# Fitting a helical minibinder to MqsA

A methionine at the very start of MqsA, an antitoxin from Escherichia coli, marks this binding site. The site takes in the loop that follows it, an acidic loop, neighboring strands and one face of a helix.

The target: MKCPVCHQGEMVSGIKDIPYTFRGRKTVLKGIHGLYCVHCEESIMNKEESDAFMAQVKAFRASVNAETVAPEFIVKVRKKLSLTQKEASEIFGGGVNAFSRYEKGNAQPHPSTIKLLRVLDKHPELLNEIR

The starting binder, 94 residues long: QNFTPLDMIKRFLENYKKAFKILEEMGASVEDAKGDPKVLAEKYQGLVQEVANTDSPETLKEILEELSKEERTEFILVLAHEIKAYEEFLRQQQ

Predicted starting complex, target first:
């Protein structure tokens, strides 16, 4: 079968690694079965191949989600705690402009800070234990 | 029972069109895009494949909402290129 994109290459059964990015985190999804173009990067997948590919995608997204947070979540928690960006940076670390960068989407907090923010989202009174 | 290669192509095209429409509803436009479609296709290779394999419009929207405004503009150009190529391919199969 000819490639549906380049219209020149043959689509051949094979296994390739596919780069994937989610929330700025990069990986290479290994061992992806499908039909691959011999001339370009196009691939197509049947039902079973699609399910296997999507299982790897979902696993990577879950791993990244456990280690990252949306900027909107960071804003929500900071405001719940009645903190300015400067106060939050002083309490949680990361430098004087840390929360400005987090809330603009220009950086992610350290994983320990993310876990602490998740705890404080549920239990804002615990801020007193860390100042 | 099993998807033929042509069935796989038709499914992918349908999903690309769903994603394209969702990006338009979010305000993305091909006219605002900057960059080489070939370079952008390489950058978004994994996302293109993820979209191709996502049938639910609601799930597609969740995936696309994770993109920044700039990424949505780049990706809608990539989808436009994929859609045009797939449509030309399918026309030639008649």
């Amino acid at each position: 079968m000819k490639c549906p994109v380049c219209h020149q290459g043959e689509m051949v059964s094979g296994i390739k690694d596919i780069p994937y990015t989610f929330r700025g985190r990069k990986t290479v999804l290994k061992g992806i079965h499908g039909l691959y173009c011999v001339h370009c990067e196009e691939s197509i997948m049947n039902k079973e191949e699609s399910d296997a590919f999507m299982a790897q995608v979902k696993a990577f997204r879950a791993s990244v989600n456990a280690e990252t947070v949306a900027p909107e979540f960071i804003v929500k928690v900071r405001k719940k705690l009645s903190l300015t960006q400067k106060e939050a940076s002083e309490i949680f670390g990361g430098g004087v402009n840390a929360f400005s960068r987090y809330e603009k989407g220009n950086a992610q907090p350290h994983p320990s800070t993310i876990k602490l923010l998740r705890v404080l989202d549920k239990h804002p009174e615990l801020l007193n234990e860390i100042r | 029972q099993n998807f033929t290669p042509l069935d796989m192509i038709k499914r992918f095209l349908e999903n690309y069109k769903k994603a394209f429409k969702i990006l338009e509803e979010m305000g993305a436009s091909v006219e605002d895009a900057k960059g080489d479609p070939k370079v952008l296709a390489e950058k978004y290779q994994g996302l293109v494949q993820e979209v191709a394999n996502t049938d639910s419009p609601e799930t597609l929207k969740e995936i696309l909402e994770e993109l920044s405004k700039e990424e949505r503009t780049e990706f809608i150009l990539v989808l436009a290129h994929e859609i045009k190529a797939y449509e030309e391919f399918l026309r030639q199969q008649q």

All structures and binding outcomes here are computed predictions, and none is a measurement. Each trial mutates the template, meaning the best design so far. Mutations always belong to the binder.

## The target's helix and loops

The binder's Q49 hydrogen-bonds to target S43, while its E50 hydrogen-bonds to target Y20 and forms a salt bridge with R61. Do Q49T and E50M, both in helix 2, make the association less stable? Yes, it is predicted to be far less stable. Both replacements still touch the target, but all three polar links disappear. Those losses may be responsible, as may threonine's poor fit in helices.

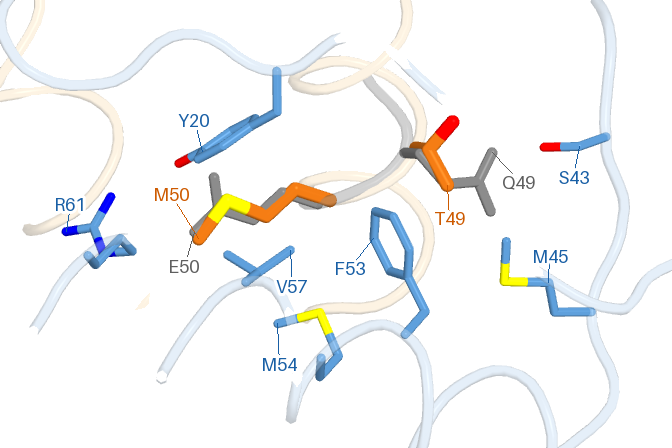
Q49T and E50M near target Y20, S43 and R61, with old side chains gray, new ones orange and target residues blue. Each close-up shows one of several predicted models, with close polar atoms joined by dashes; only those that persist from model to model count as bonds in the text.

In binder helix 1, P5 rests against target M1 and L35, and M8 against I44, M45 and N46. Do P5H and M8L make a weaker binder? Not weaker, just equivalent in the prediction. Histidine keeps proline's partners while leucine only grazes methionine's, suggesting some tolerance here. The template stays.

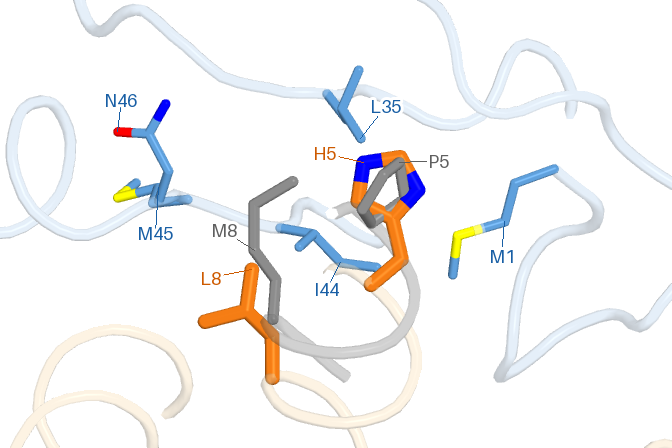
P5H and M8L beside target M1, L35 and I44.

The binder's Q45 touches target I18. In helix 4, its Y86 covers target P4 and V5 and hydrogen-bonds to E42, and its E88 meets H7. Is Q45N with Y86M and E88N a downgrade? Yes, a predicted downgrade. N45 hardly reaches the target, M86 keeps only P4, and N88 has no lasting partner. Several small losses probably add up.

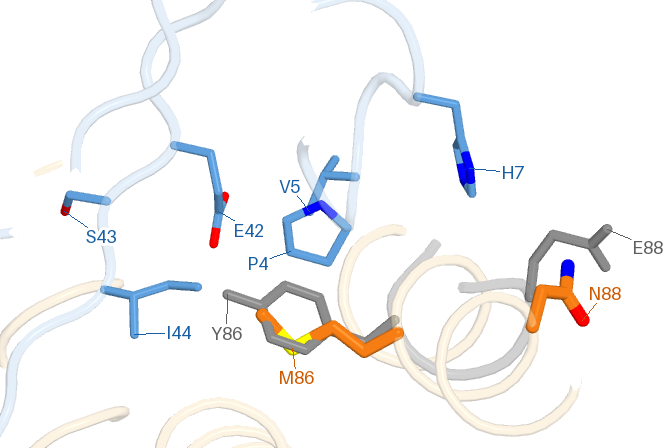
Y86M and E88N near target P4, V5, H7 and E42.

The binder's E42 sits near the like-charged target E41, its I63 grazes R61, and its Y86 spans P4, V5 and target E42. Do E42Y, I63Y and Y86S destabilize the complex? Yes, the modelled association is far less stable. The new tyrosines lean on E41 and R61, but serine scarcely reaches P4. Losing bulk at 86 is a plausible cause, though it is not isolated.

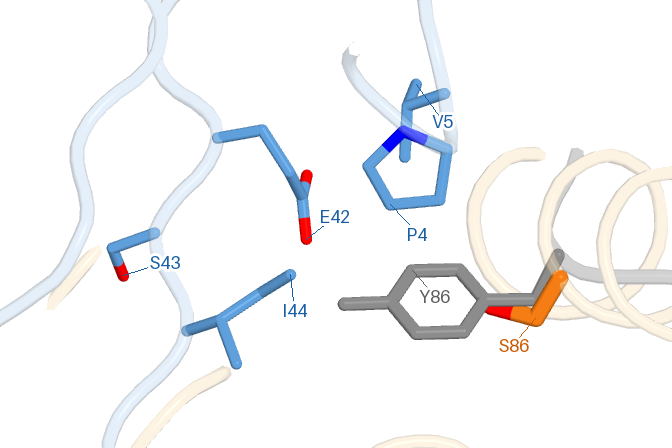
Y86S facing target P4, V5 and E42.

## Around target R23

In binder helix 3, E66 lies against target F22 and forms a salt bridge with R23. Does E66D weaken binding? No, predicted binding is stronger, and D66 enters the template. Aspartate keeps both interactions, so the contacts do not explain the gain. Perhaps a shorter side chain gives up less freedom in making the same bridge.

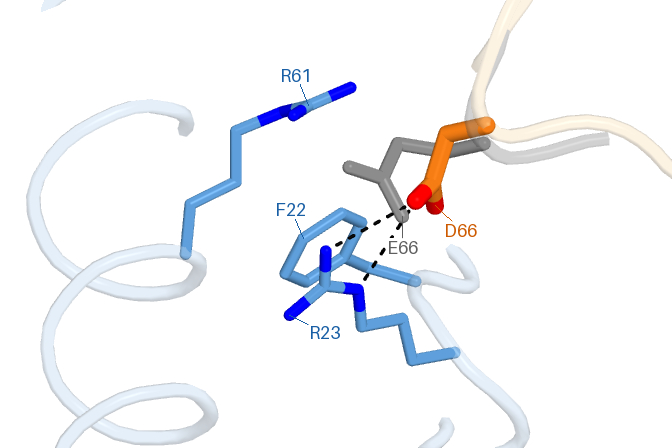
E66D with target F22, R23 and R61.

## The target's N-terminus and central face

The binder's F12 leans on target I44, and its F89 spreads across M1, K2, C3, P4 and H7. Is F12T with F89M a downgrade? No, it is a slight predicted upgrade, and both are carried forward. T12 only brushes I44, M89 keeps just M1 and P4, and binder M8 picks up target L35. This thinner set of contacts offers no clear explanation.

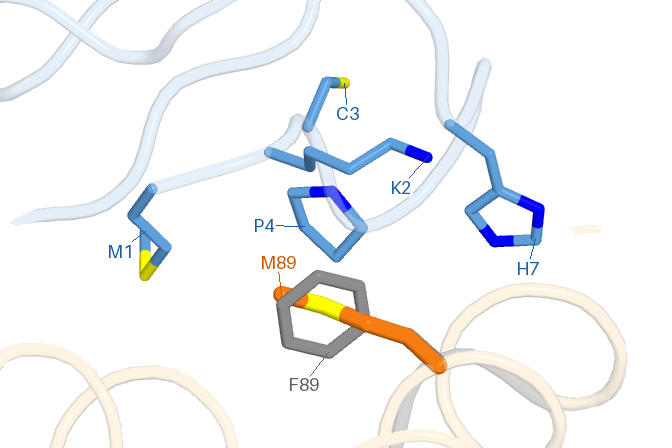
F89M beside target M1, K2, P4 and H7.

The binder's Q1, in a loop, grazes target K47. Its N53, in helix 2, hydrogen-bonds to target S50 and touches F53 and M54. Do Q1G and N53T make the association less stable? Yes, computed stability falls. G1 makes no lasting contact, and T53 touches S50 and M54 without the hydrogen bond. Threonine branches close to the backbone, which may suit this helix poorly.

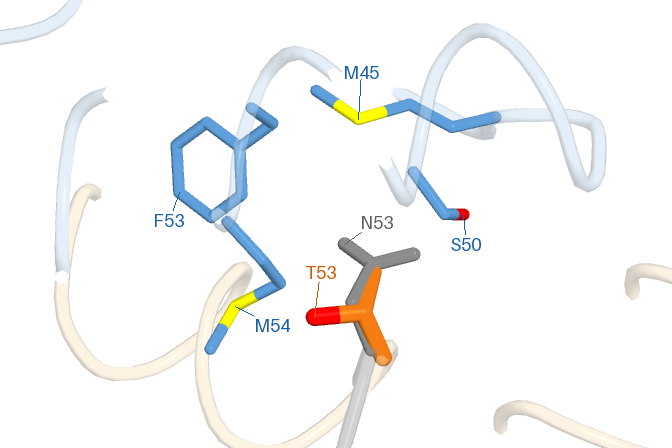
N53T against target S50, F53 and M54.

The binder's M8 now touches target L35 and I44 through N46, while its E50 holds Y20 and R61. Do M8G and E50Y make a weaker binder? Yes, far weaker by prediction. Glycine leaves only a glancing contact with I44, and tyrosine keeps glutamate's neighbors without its hydrogen bond or salt bridge. Either loss could matter, and glycine may also loosen helix 1.

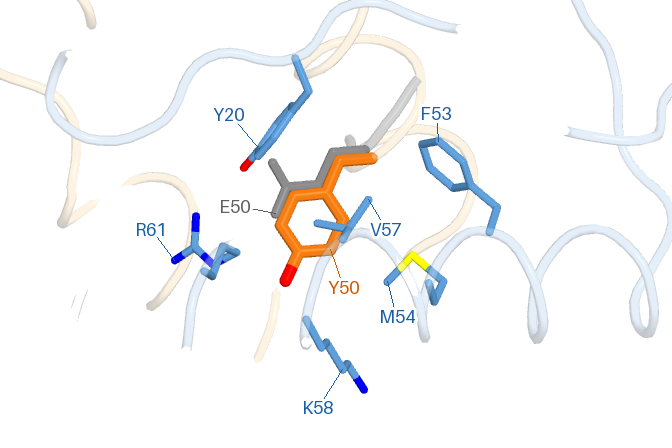
E50Y among target Y20, M54, V57 and R61.

The binder's T12 brushes target I44, its Q49 bonds to S43 and touches M45 and F53, and its M89 meets M1 and P4. Is the T12Q, Q49A and M89F variant a downgrade? No, a predicted upgrade, and all three join the template. Q12 touches I44 and hydrogen-bonds to the backbone of target S43 and M45, A49 keeps F53, and F89 regains K2. The backbone bonds and alanine's preference for helices could both help, but no mutation can take sole credit.

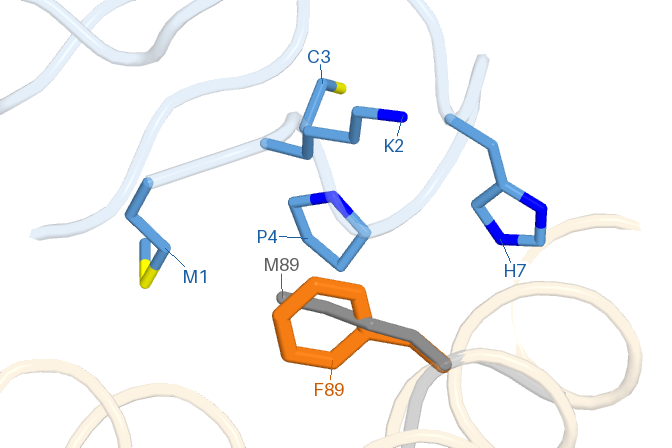
M89F beside target M1, K2 and P4.

## Target Y20, I44 and S50

The binder's E50 links to target Y20 and R61, and its N53 bonds to S50. Do E50Q and N53Q destabilize the association? No, predicted stability is about the same, and the template stays. Q53 keeps the S50 bond and reaches target M45, while Q50 loses the salt bridge but still bonds to Y20. Methionine and tyrosine lost both links, so the Y20 bond looks like the more important one.

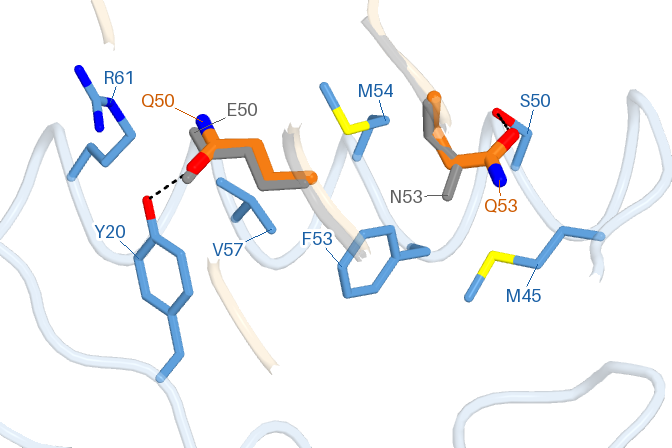
E50Q and N53Q with target Y20, S50 and R61.

The binder's I9 contacts target M1, P4 and I44, and its Q12 bonds to the backbone on either side of I44. Do I9L and Q12L weaken binding? No, modelled binding is equivalent, and neither is kept. Each leucine touches only I44, suggesting that the backbone bonds are dispensable or that nonpolar contact can replace them.

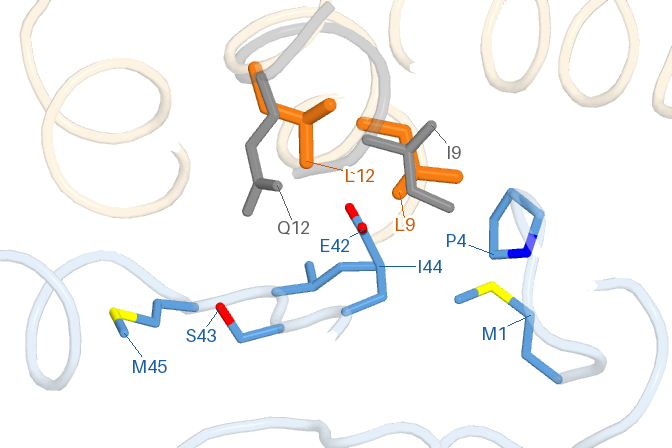
I9L and Q12L near target M1, P4 and I44.

In helix 1, the binder's R11 hydrogen-bonds to target S50. Is R11E a downgrade? No, it is predicted to be a lateral move, and R11 stays. Glutamate finds no regular partner, so the arginine's bond probably contributes little.

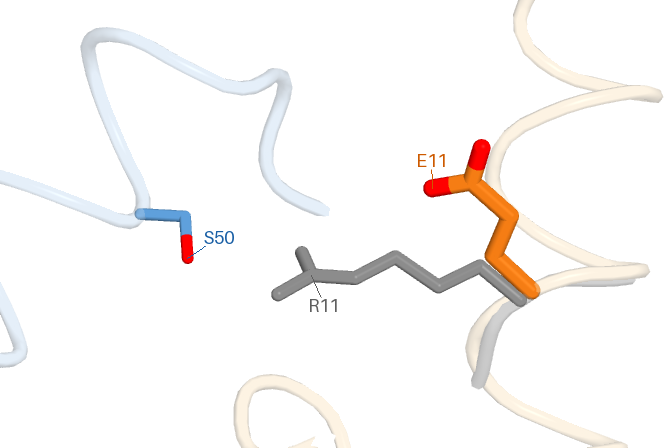
R11E near target S50.

The binder's Q45 now touches target P19 and E41, while its E50 and N53 still engage Y20, R61 and S50. Do Q45R, E50Q and N53Q make the association less stable? No, computed stability is about the same, leaving the template unchanged. R45 forms a salt bridge with target E42, and the glutamines bond to Y20 and S50. Binder D66 also pairs with R61, which may offset the lost charge at 50.

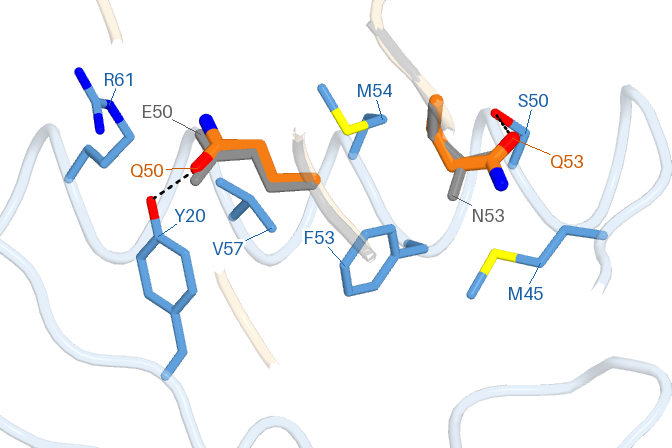
E50Q and N53Q facing target Y20, S50, M54 and R61.

## The acidic loop and its neighbors

The binder's Y86 covers target P4 and V5 and hydrogen-bonds to target E42. Does Y86L alone make a weaker binder? Not weaker, just equivalent by prediction, so Y86 stays. Leucine touches only P4, implying that the ring and its hydrogen bond are optional. Methionine kept that same contact, so its earlier setback may owe something to the accompanying mutations.

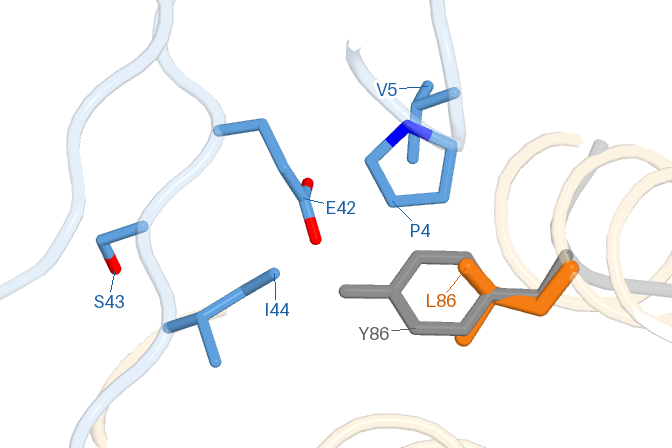
Y86L beside target P4, V5 and E42.

The binder's N53 bonds to target S50 and touches F53 and M54. Is N53A a downgrade? No, it is essentially a lateral move in the model, and is not kept. Like threonine, alanine touches S50 and M54 without a hydrogen bond. The earlier decline therefore more likely reflects threonine's shape, or Q1G, than the missing bond.

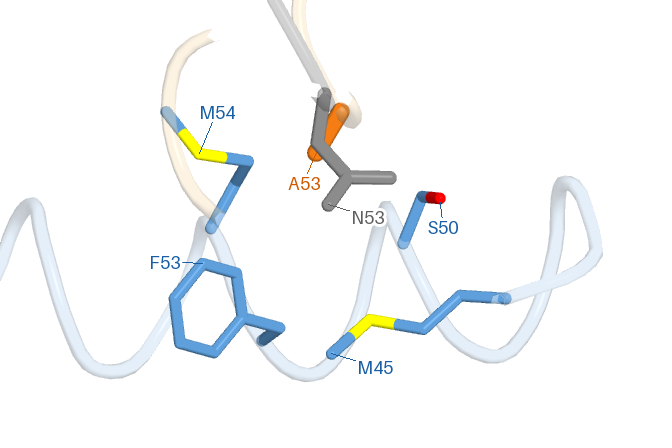
N53A against target S50, F53 and M54.

The binder's M8 lies along target I44, M45 and N46, while its V39 in helix 2 and L77 in helix 4 make no lasting target contact. Do M8L, V39T and L77Q destabilize the complex? No, expected stability is about the same, and the template stands. Leucine keeps methionine's partners, as might be expected of a similar nonpolar residue, and the other two remain outside the interface.

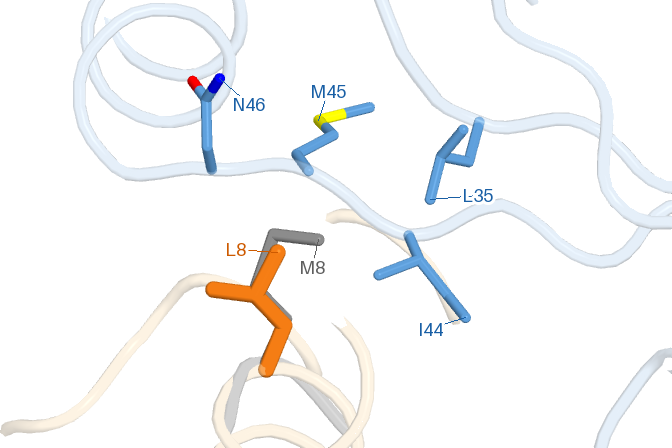
M8L along target I44, M45 and N46.

The binder's Q12 bonds to the target backbone at S43 and M45, and its E82, in helix 4, sits near the like-charged target E42. Do Q12F and E82R weaken binding? No, predicted binding is equivalent, and neither is adopted. F12 rests on I44 and M45, and R82 forms a salt bridge with target E42. These gains may balance the lost hydrogen bonds, including one from binder Y16 to that same glutamate.

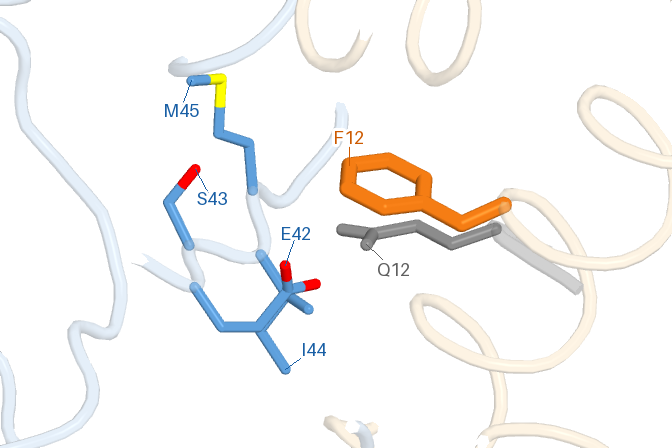
Q12F beside target S43, I44 and M45.

## The whole interface

The best design carries F12Q, Q49A and E66D, with position 89 back at phenylalanine. Its predicted binding is far better than the start's, and its interface is modelled with confidence.

Its sequence: QNFTPLDMIKRQLENYKKAFKILEEMGASVEDAKGDPKVLAEKYQGLVAEVANTDSPETLKEILEDLSKEERTEFILVLAHEIKAYEEFLRQQQ

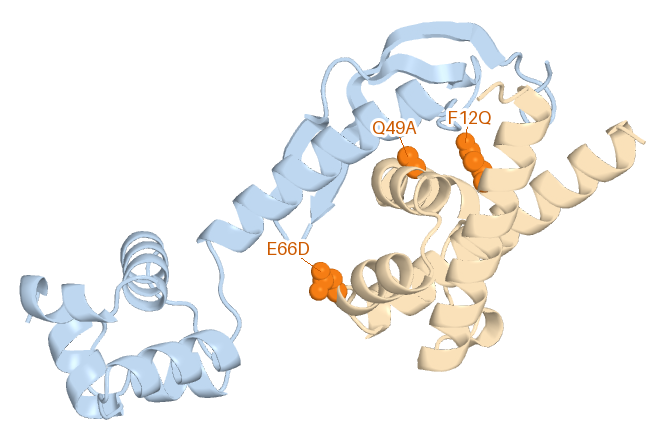
The final complex, with the target pale blue, the binder pale orange and the side chains of F12Q, Q49A and E66D as orange spheres.

The predictions favor a binder whose position 50 can hydrogen-bond to target Y20, with glutamate or glutamine. They favor aspartate at 66 beside target F22 and R23, the only gain traced to a single mutation. Alanine at 49 appears to suit target F53, and position 53 accepts asparagine, glutamine or alanine.

Over the target's loops, they favor nonpolar bulk: methionine or leucine at binder position 8 and isoleucine or leucine at 9 against target I44, tyrosine or leucine at 86 against P4, and phenylalanine or methionine at 89 against M1 and P4. Position 12 tolerates varied side chains, and variants with new salt bridges to target E42 bring no net predicted gain.

The choices to avoid are methionine or tyrosine at 50, threonine at 49 or 53, glycine at 8, serine at 86, and trimming 45, 86 and 88 together. Each of these mutations appears only alongside others, so its individual cost remains an inference.